# Antibody variants against a nucleolin RRM domain

The target is an RRM domain of nucleolin from *Mesocricetus auratus*: FNLFIGNLNPNKSVAELKVAISEPFAKNDLAVVDVRTGTNRKFGYVDFESAEDLEKALELTGLKVFGNEIKLEKPKG

Starting antibody Fv, with each chain numbered sequentially: VH: QVQLVQSGAEVKKPGASVKVSCKASGYTSPMLFIHWVRQAPGQGLEWMGRISLLVGYPKYAPRLQDRVTMTRDTSTSTVYMELSSLRSEDTAVYYCARNSRGYGGMGYWGQGTTVTVSS VL: DVVMTQSPLSLPVTLGQPASISCKSSQSLVNLLGKSNLNWFQQRPGQSPRRLIYEASNRVSGVPDRFSGSGSGTDFTLKISRVEAEDVGVYYCMQDVQSPPTFGQGTRLEIK

The predicted pose of the binder on its target:
């Protein structure tokens, strides 16, 4: 159960991004299982505990990570 | 494989505070919620709140929010529940519980911690 | 909060006979995927609760097939096809479609 997450700050470490990406989801009662970033850390994937949590995550708007409004969408594939 | 191991039984006087710990092992994702649920003798289950191991952000049952505090220590994979201004009706078994991946709900439970409040 | 109401609260049953427990919610438990977020737990004497059923009708791995759940929306049933001595305990329904999660009052199952 994963979503694409874009518009990440590439100057932050993977560990910093993982924590910062998890925060808005925890505030909304959504359990993040894992966060994986691409090699340039401009984008990544967020894994959720269930399909329901994934659909709830897609309903969230205006989420910010290190000041950047992040983009969430279902992965093409 | 997932285990939730709680601290031992406590006996307290009215007006005191109690802090119960819950250590998660056997699973490496620190991002899951740990819930606290209590059960007074002969009574049903009452949800108290939950906290994320990774980021914190506790939420509390409105009935208890003025007296309960949940914290965590990510380095030891441990969460804590502290209940202040104890009264005799706080006598209960306190459980921690977490979701099973893919199913939601409270799929894994700690062994319980008995807290007795008596004068 | 979503109120969960169980009946009966006390359920004496003869060994080998069926048992049925009702759980009703004050609001629909249907989630965004069209599933009902209704869980059933068993608590044996002196033990922590154990989940039997999730999403109203799905048996947790390792739970005997004599346990079954049914219902959707607001009305749910847990059935035990043939009660065994090890089934003694208290059974709880719980919803987790809305925060906070809430439990039914419990149904105490005893052998006559």
């Amino acid at each position: 159960f994963n979503l694409f997450i874009g518009n990440l700050n590439p100057n932050k470490s993977v560990a910093e991004l993982k924590v910062a990406i998890s925060e808005p989801f925890a505030k909304n009662d959504l359990a993040v299982v894992d966060v994986r970033t691409g090699t340039n850390r401009k984008f990544g994937y967020v894994d959720f505990e269930s399909a329901e949590d994934l659909e709830k995550a897609l309903e969230l708007t205006g989420l910010k990570v290190f000041g950047n409004e992040i983009k969430l969408e279902k992965p093409k594939g | 494989q997932v285990q939730l191991v709680q601290s031992g039984a406590e006996v307290k006087k009215p007006g005191a505070s109690v802090k119960v710990s819950c250590k998660a092992s056997g699973y490496t994702s620190p991002m899951l919620f740990i819930h606290w649920v209590r059960q007074a003798p002969g009574q049903g289950l009452e949800w108290m709140g939950r906290i994320s191991l990774l980021v914190g952000y506790p939420k509390y049952a409105p009935r208890l929010q003025d007296r309960v505090t949940m914290t965590r220590d990510t380095s030891t994979s441990t969460v804590y529940m502290e209940l202040s201004s104890l009264r005799s009706e706080d006598t209960a078994v306190y459980y921690c519980a977490r979701n099973s991946r893919g199913y939601g709900g409270m799929g894994y439970w700690g062994q319980g911690t008995t807290v007795t409040v008596s004068s | 909060d979503v109120v969960m109401t169980q009946s009966p609260l006390s359920l004496p049953v003869t060994l080998g006979q069926p048992a049925s427990i009702s759980c009703k919610s004050s609001q629909s438990l249907v989630n965004l995927l069209g599933k009902s977020n209704l869980n059933w737990f068993q608590q044996r004497p002196g033990q922590s609760p154990r989940r039997l059923i999730y999403e109203a009708s799905n048996r947790v791995s390792g739970v005997p097939d004599r346990f079954s759940g049914s219902g959707s929306g607001t009305d749910f049933t847990l059935k035990i096809s043939r009660v065994e001595a090890e089934d003694v305990g208290v059974y709880y329904c719980m919803q987790d479609v809305q925060s906070p999660p809430t439990f039914g009052q419990g149904t105490r199952l005893e052998i006559k």

All structures and binding outcomes here are computed by a model, not measured.

## Heavy-chain p.Arg101Lys

In the starting design, the first template, heavy-chain Arg101 grazes target Val33, Phe48 and Glu49. With lysine, predicted binding is essentially unchanged. Lys101 makes a backbone hydrogen bond with target Glu49 and preserves the charge, which may explain the tolerance. The template stays.

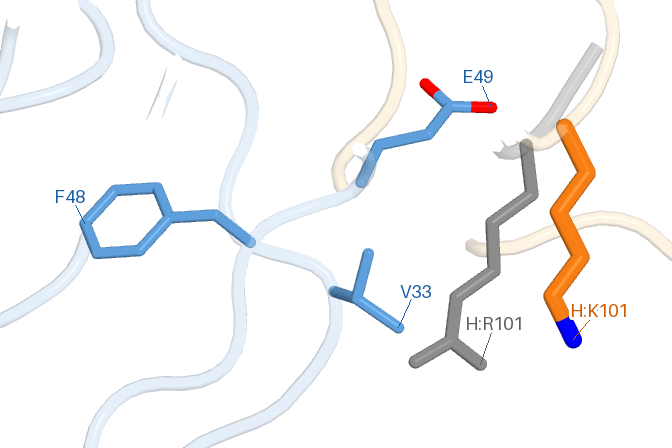
Heavy-chain p.Arg101Lys, with the old side chain gray, the new one orange, and target Val33, Phe48 and Glu49 blue. Dashes in these pictures mark polar contacts in a single prediction; the text follows the consensus of the predictions, so the two can differ.

## Heavy-chain p.Met31Ser + p.Gly104Arg

Heavy-chain Met31 rests against target Lys18, Val32, Asp34 and Val35, while Gly104 has no lasting contact. Predicted binding is improved, and this variant becomes the template. Ser31 hydrogen-bonds to the target Val32 backbone. Arg104 meets target Glu52 and forms a salt bridge with Asp53, despite nearby Lys56. Light-chain Val97 gains a backbone hydrogen bond with target Lys56. Charge pairing plausibly helps, but neither change is isolated.

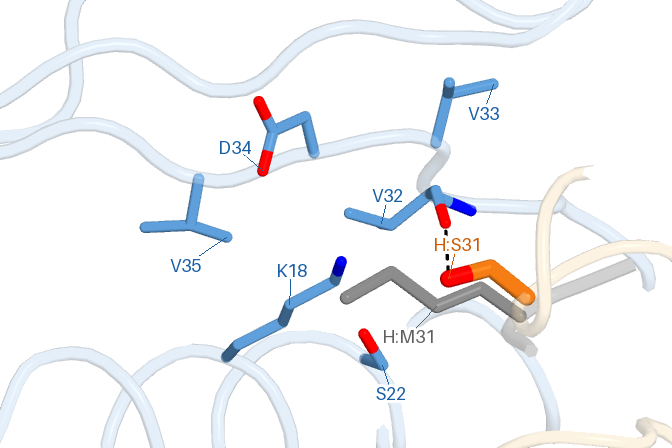
Heavy-chain p.Met31Ser beside target Lys18, Val32, Asp34 and Val35.

## Heavy-chain p.Leu54Tyr + p.Val55Met + light-chain p.Leu33Phe

Heavy-chain Leu54 touches target Lys18, and Val55 touches target Val19, Ser22 and Glu23. Light-chain Leu33 covers target Ala51, Glu52 and Glu55. Enlarging all three is predicted to be strongly deleterious. The model cannot place the antibody reliably, so crowding against the target helices is only a possibility.

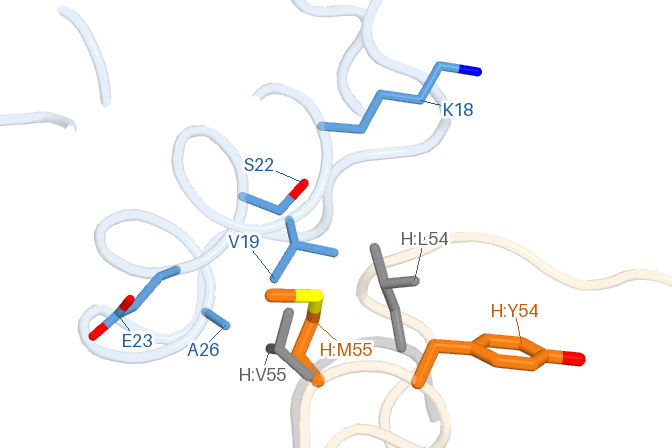
Heavy-chain p.Leu54Tyr + p.Val55Met near target Lys18, Val19, Ser22 and Glu23.

## Heavy-chain p.Val55Lys + p.Arg98Asn

Heavy-chain Val55 lies along the target helix at Ser22, and Arg98 forms a salt bridge with target Glu49. By the model, the variant is much less likely to bind. No dependable arrangement emerges; burying a lysine or losing the salt bridge could be responsible.

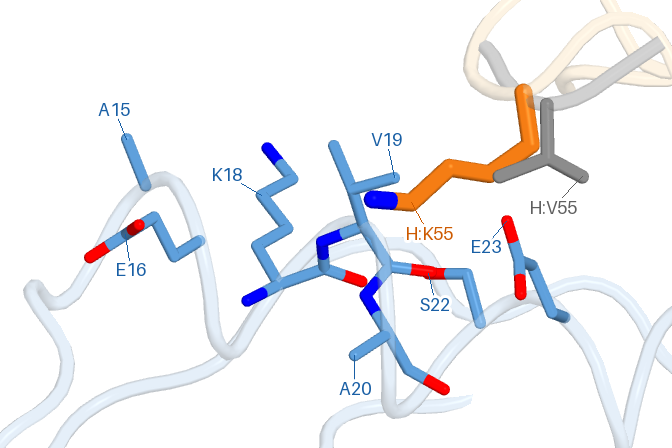
Heavy-chain p.Val55Lys, overlaid on the template's pose, near target Val19, Ser22 and Glu23.

## Heavy-chain p.Pro30Ile

Heavy-chain Pro30 has no consistent partner on the target. Isoleucine is predicted to be neutral and is not retained. It also stays clear of the target, probably explaining the indifference, although heavy-chain Ser31 now touches target Val33.

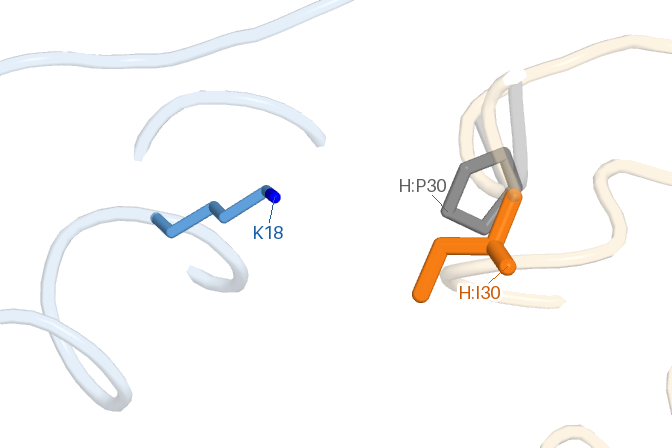
Heavy-chain p.Pro30Ile with target Lys18.

## Heavy-chain p.Leu54Glu + p.Tyr57Gln + p.Arg98Tyr

Heavy-chain Leu54 contacts target Lys18, Tyr57 lies against target Glu23 and Lys27, and Arg98 pairs with target Glu49. Predicted binding is sharply reduced, and the antibody's position becomes uncertain. Removing nonpolar surface and a salt bridge together may be too costly.

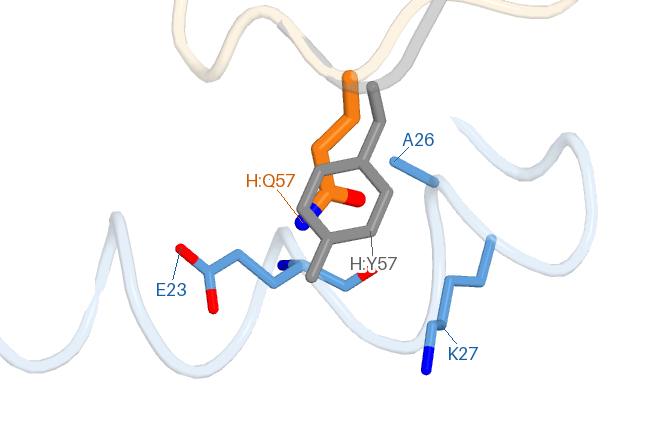
Heavy-chain p.Tyr57Gln, overlaid on the template's pose, with target Glu23, Ala26 and Lys27.

## Heavy-chain p.Ser31Glu + light-chain p.Leu32Phe

Heavy-chain Ser31 hydrogen-bonds to the target Val32 backbone, and light-chain Leu32 spans target Glu55, Lys56 and Glu59. The pair of changes is predicted to destabilize the complex. Glu31 forms a salt bridge with target Lys18 and touches Val32 and Val33, but lacks the hydrogen bond; Phe32 misses target Glu59. These losses may outweigh the new bridge.

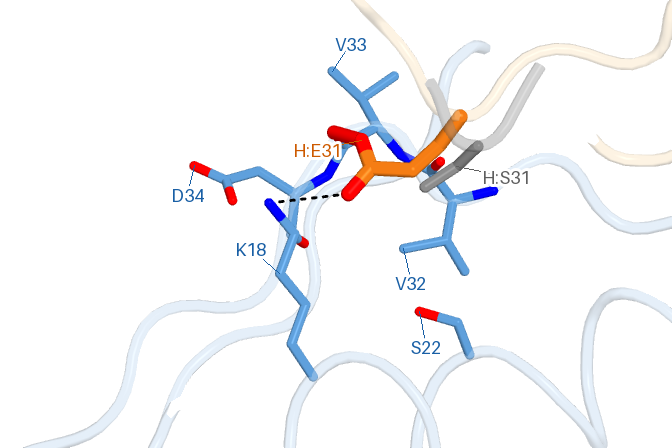
Heavy-chain p.Ser31Glu beside target Lys18, Val32 and Val33.

## Heavy-chain p.Phe33Lys + light-chain p.Val97His

Heavy-chain Phe33 nestles against target Ala26, Asp29, Leu30 and Ala31; light-chain Val97 has its backbone hydrogen bond with target Lys56. The changes greatly reduce predicted binding, leaving no trustworthy placement. Lysine probably suits this largely nonpolar patch poorly, though the histidine may contribute.

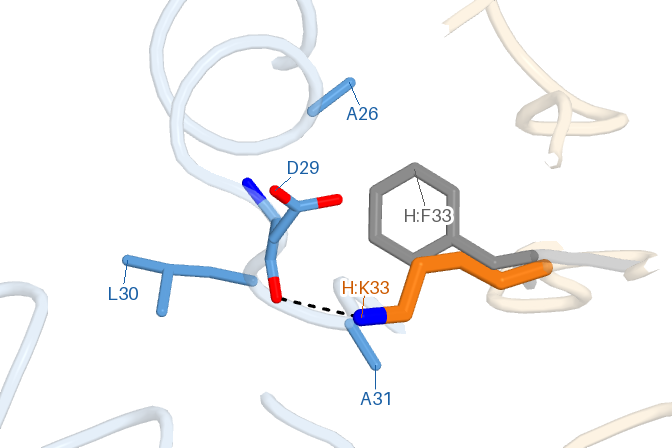
Heavy-chain p.Phe33Lys with target Ala26, Asp29, Leu30 and Ala31.

## Heavy-chain p.Ser52Asp

Heavy-chain Ser52 makes no persistent target contact. Aspartate is predicted to be beneficial and enters the template. It only brushes target Ala26, while heavy-chain Gly102 alters its hydrogen bonding with target Glu49 and heavy-chain Val55 leaves target Val19. These contacts do not explain the gain.

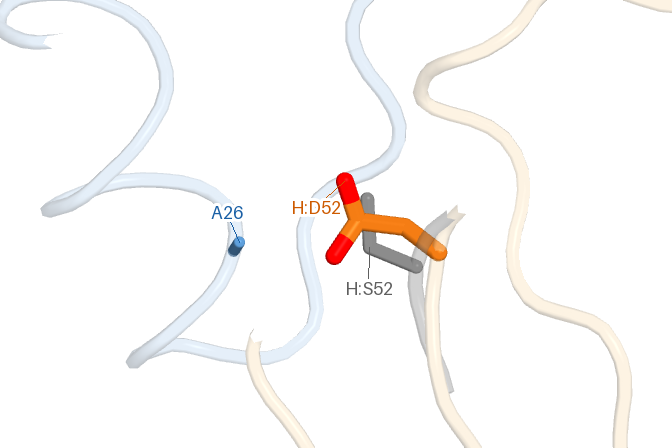
Heavy-chain p.Ser52Asp near target Ala26.

## Heavy-chain p.Ser29Pro

Heavy-chain Ser29 skims target Val32 and Val33. Proline leaves predicted binding about the same and is not adopted. Its ring settles against target Val33, apparently adding too little on its own.

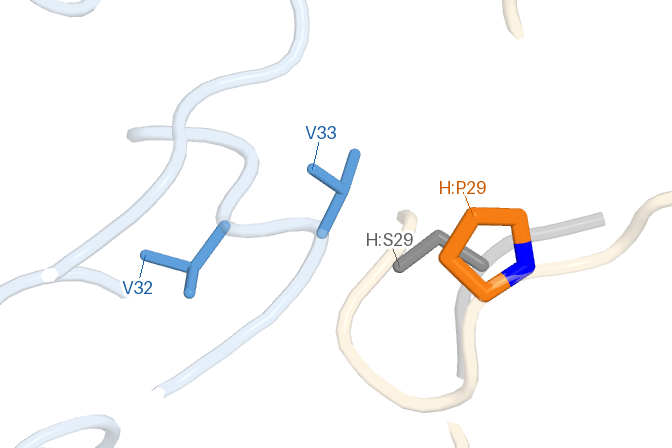
Heavy-chain p.Ser29Pro beside target Val32 and Val33.

## Heavy-chain p.Tyr27Arg + p.Arg50Tyr + p.Tyr57Met

Heavy-chain Tyr27 just reaches target Glu49, and Tyr57 leans on target Lys27. Arg50 forms a salt bridge with target Asp29 and a hydrogen bond to the Ala26 backbone. The model finds this variant far less likely to bind. The antibody docks differently: Tyr50 hydrogen-bonds to target Glu23, Met57 meets target Ala15 and Val19, and Arg27 has no stable partner. Losing Arg50 may remove an anchor.

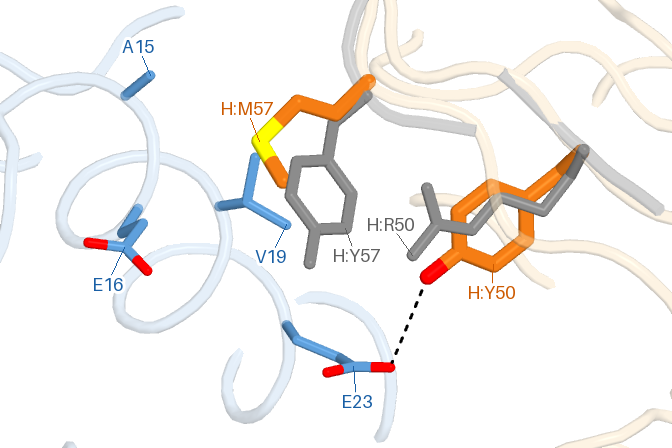
Heavy-chain p.Arg50Tyr + p.Tyr57Met, with the template overlaid on the variant's pose, near target Ala15, Val19 and Glu23.

## Heavy-chain p.Ser29Pro + p.Pro30Ile + p.Ser31Met

Heavy-chain Ser29 lightly touches target Val32 and Val33, Pro30 lacks steady contact, and Ser31 both touches target Val32 and hydrogen-bonds to its backbone. Together the changes are predicted to stabilize the complex greatly, giving a new template.

Pro29 rests on target Val33. Ile30 covers target Val32, Asp34 and Val35, while Met31 fits against target Ser22, Phe25, Ala26, Ala31 and Val32. The backbones of Ile30 and Met31 hydrogen-bond to those of target Val33 and Val32, respectively. Heavy-chain Tyr27 also gains packing and a hydrogen bond with target Glu49.

Pro29 and Ile30 are each neutral alone, and Met31 occupies a largely different patch in the starting design. The three therefore seem to cooperate, aligning the loop with the target's strand edge.

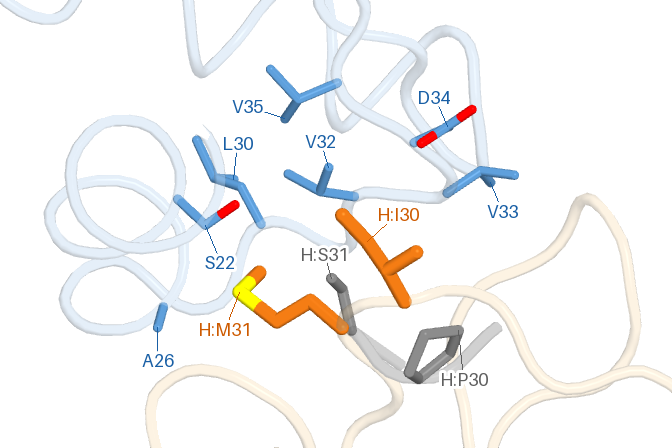
Heavy-chain p.Pro30Ile + p.Ser31Met with target Ser22, Ala26 and Val32 through Val35.

## Heavy-chain p.Ile30Lys + light-chain p.Asn31Tyr

Heavy-chain Ile30 contacts target Val32, Asp34 and Val35; light-chain Asn31 touches and hydrogen-bonds to target Glu52. Predicted binding is much reduced. Lys30 keeps the backbone bond with target Val33 but loses the packing, whereas Tyr31 keeps its packing but loses the hydrogen bond. Either loss could matter.

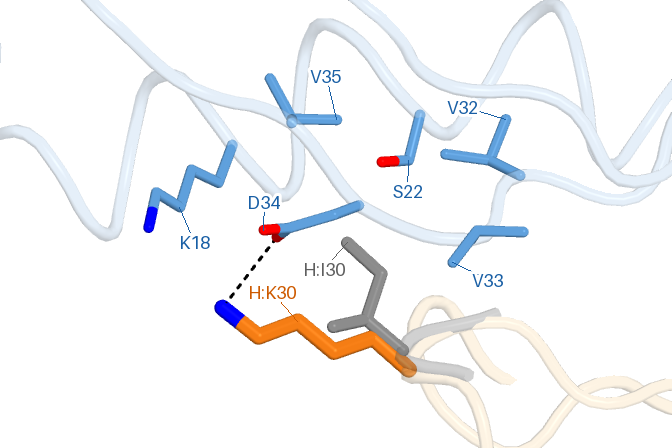
Heavy-chain p.Ile30Lys near target Lys18 and Val32 through Val35.

## Heavy-chain p.Tyr27Asn + light-chain p.Asn37His

Heavy-chain Tyr27 lies against and hydrogen-bonds to target Glu49, while light-chain Asn37 hydrogen-bonds to target Glu52. The combination is predicted to be deleterious. His37 preserves that bond and adds packing, but Asn27 loses its contact, and heavy-chain Arg104 no longer rests on target Glu52. The missing tyrosine is a plausible, unisolated cause.

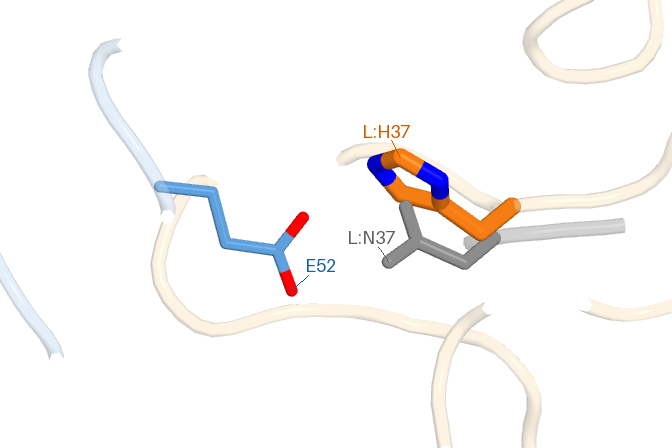
Light-chain p.Asn37His beside target Glu52.

## Heavy-chain p.Leu54Ile

Heavy-chain Leu54 sits against target Val19 in this template. Its isomer is predicted to destabilize the complex severely. Ile54 merely grazes target Val19 and Ser22, and heavy-chain Tyr27 and Pro29 lose their contacts with target Glu49 and Val33. Branching nearer the backbone may shift how the antibody sits.

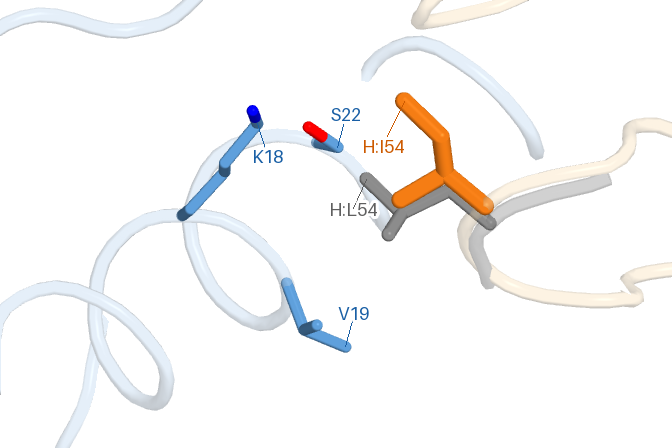
Heavy-chain p.Leu54Ile with target Lys18, Val19 and Ser22.

## Heavy-chain p.Arg101Asn + light-chain p.Val97Trp

Heavy-chain Arg101 has marginal contact with target Glu49, and light-chain Val97 makes a backbone hydrogen bond with target Lys56. A large reduction in predicted binding follows. Asn101 remains marginal; Trp97 keeps the bond and presses on target Glu52 and Lys56. Heavy-chain Tyr27 and Gly102 lose their bonds to target Glu49, which pairs with heavy-chain Arg98 instead. Added bulk or lost positive charge might drive this rearrangement.

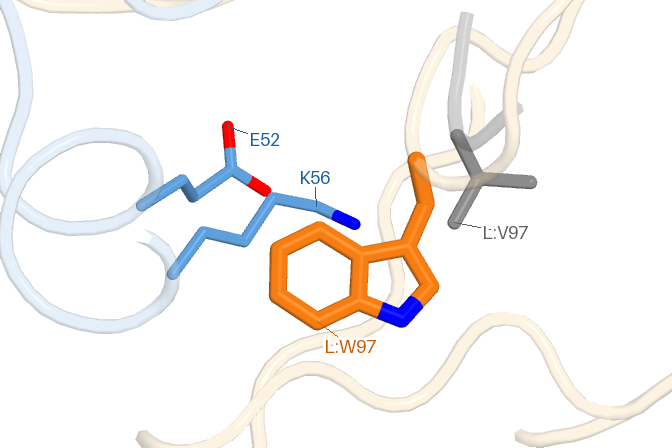
Light-chain p.Val97Trp beside target Glu52 and Lys56.

## The resulting design and the target's preferences

The best design overall carries heavy-chain p.Ser29Pro + p.Pro30Ile + p.Ser52Asp + p.Gly104Arg, with Met31 restored. Its predicted binding is greatly improved over the start, and its interface is modelled confidently.

Its sequence is: VH: QVQLVQSGAEVKKPGASVKVSCKASGYTPIMLFIHWVRQAPGQGLEWMGRIDLLVGYPKYAPRLQDRVTMTRDTSTSTVYMELSSLRSEDTAVYYCARNSRGYRGMGYWGQGTTVTVSS VL: DVVMTQSPLSLPVTLGQPASISCKSSQSLVNLLGKSNLNWFQQRPGQSPRRLIYEASNRVSGVPDRFSGSGSGTDFTLKISRVEAEDVGVYYCMQDVQSPPTFGQGTRLEIK

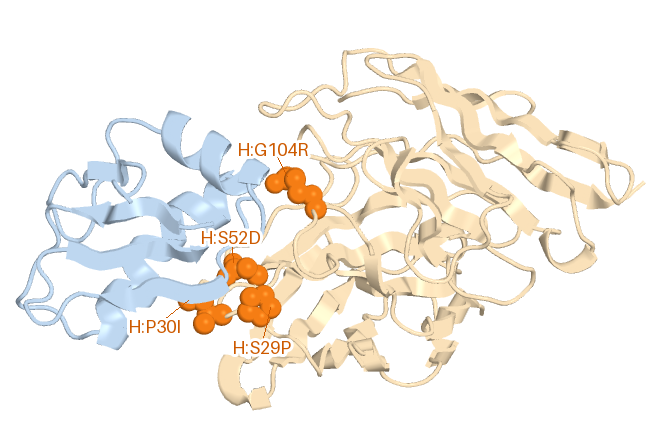
The whole final complex, with the target pale blue, the antibody pale orange and side chains differing from the start as orange spheres.

The predictions favor nonpolar heavy-chain Pro29, Ile30 and Met31 together, combining packing with backbone pairing at target Val32 and Val33. Along the target's Val19 to Ala31 stretch, they favor aromatic heavy-chain Phe33 and Tyr57 and aliphatic Leu54 and Val55. Heavy-chain Asp52 helps for reasons that remain unclear.

The target's acidic residues appear to want positive or hydrogen-bonding partners: heavy-chain Arg50 and Lys59 for target Asp29, heavy-chain Tyr27 for target Glu49, heavy-chain Arg104 for target Glu52 and Asp53, and light-chain Asn31 and Asn37 for target Glu52.

The predictions disfavor lysine at heavy-chain positions 30, 33 and 55, aromatic replacements at light-chain positions 31, 32, 33 and 97, and isoleucine at heavy-chain position 54. Of these cautions, only the last rests on a single change; the others are inferred from combinations.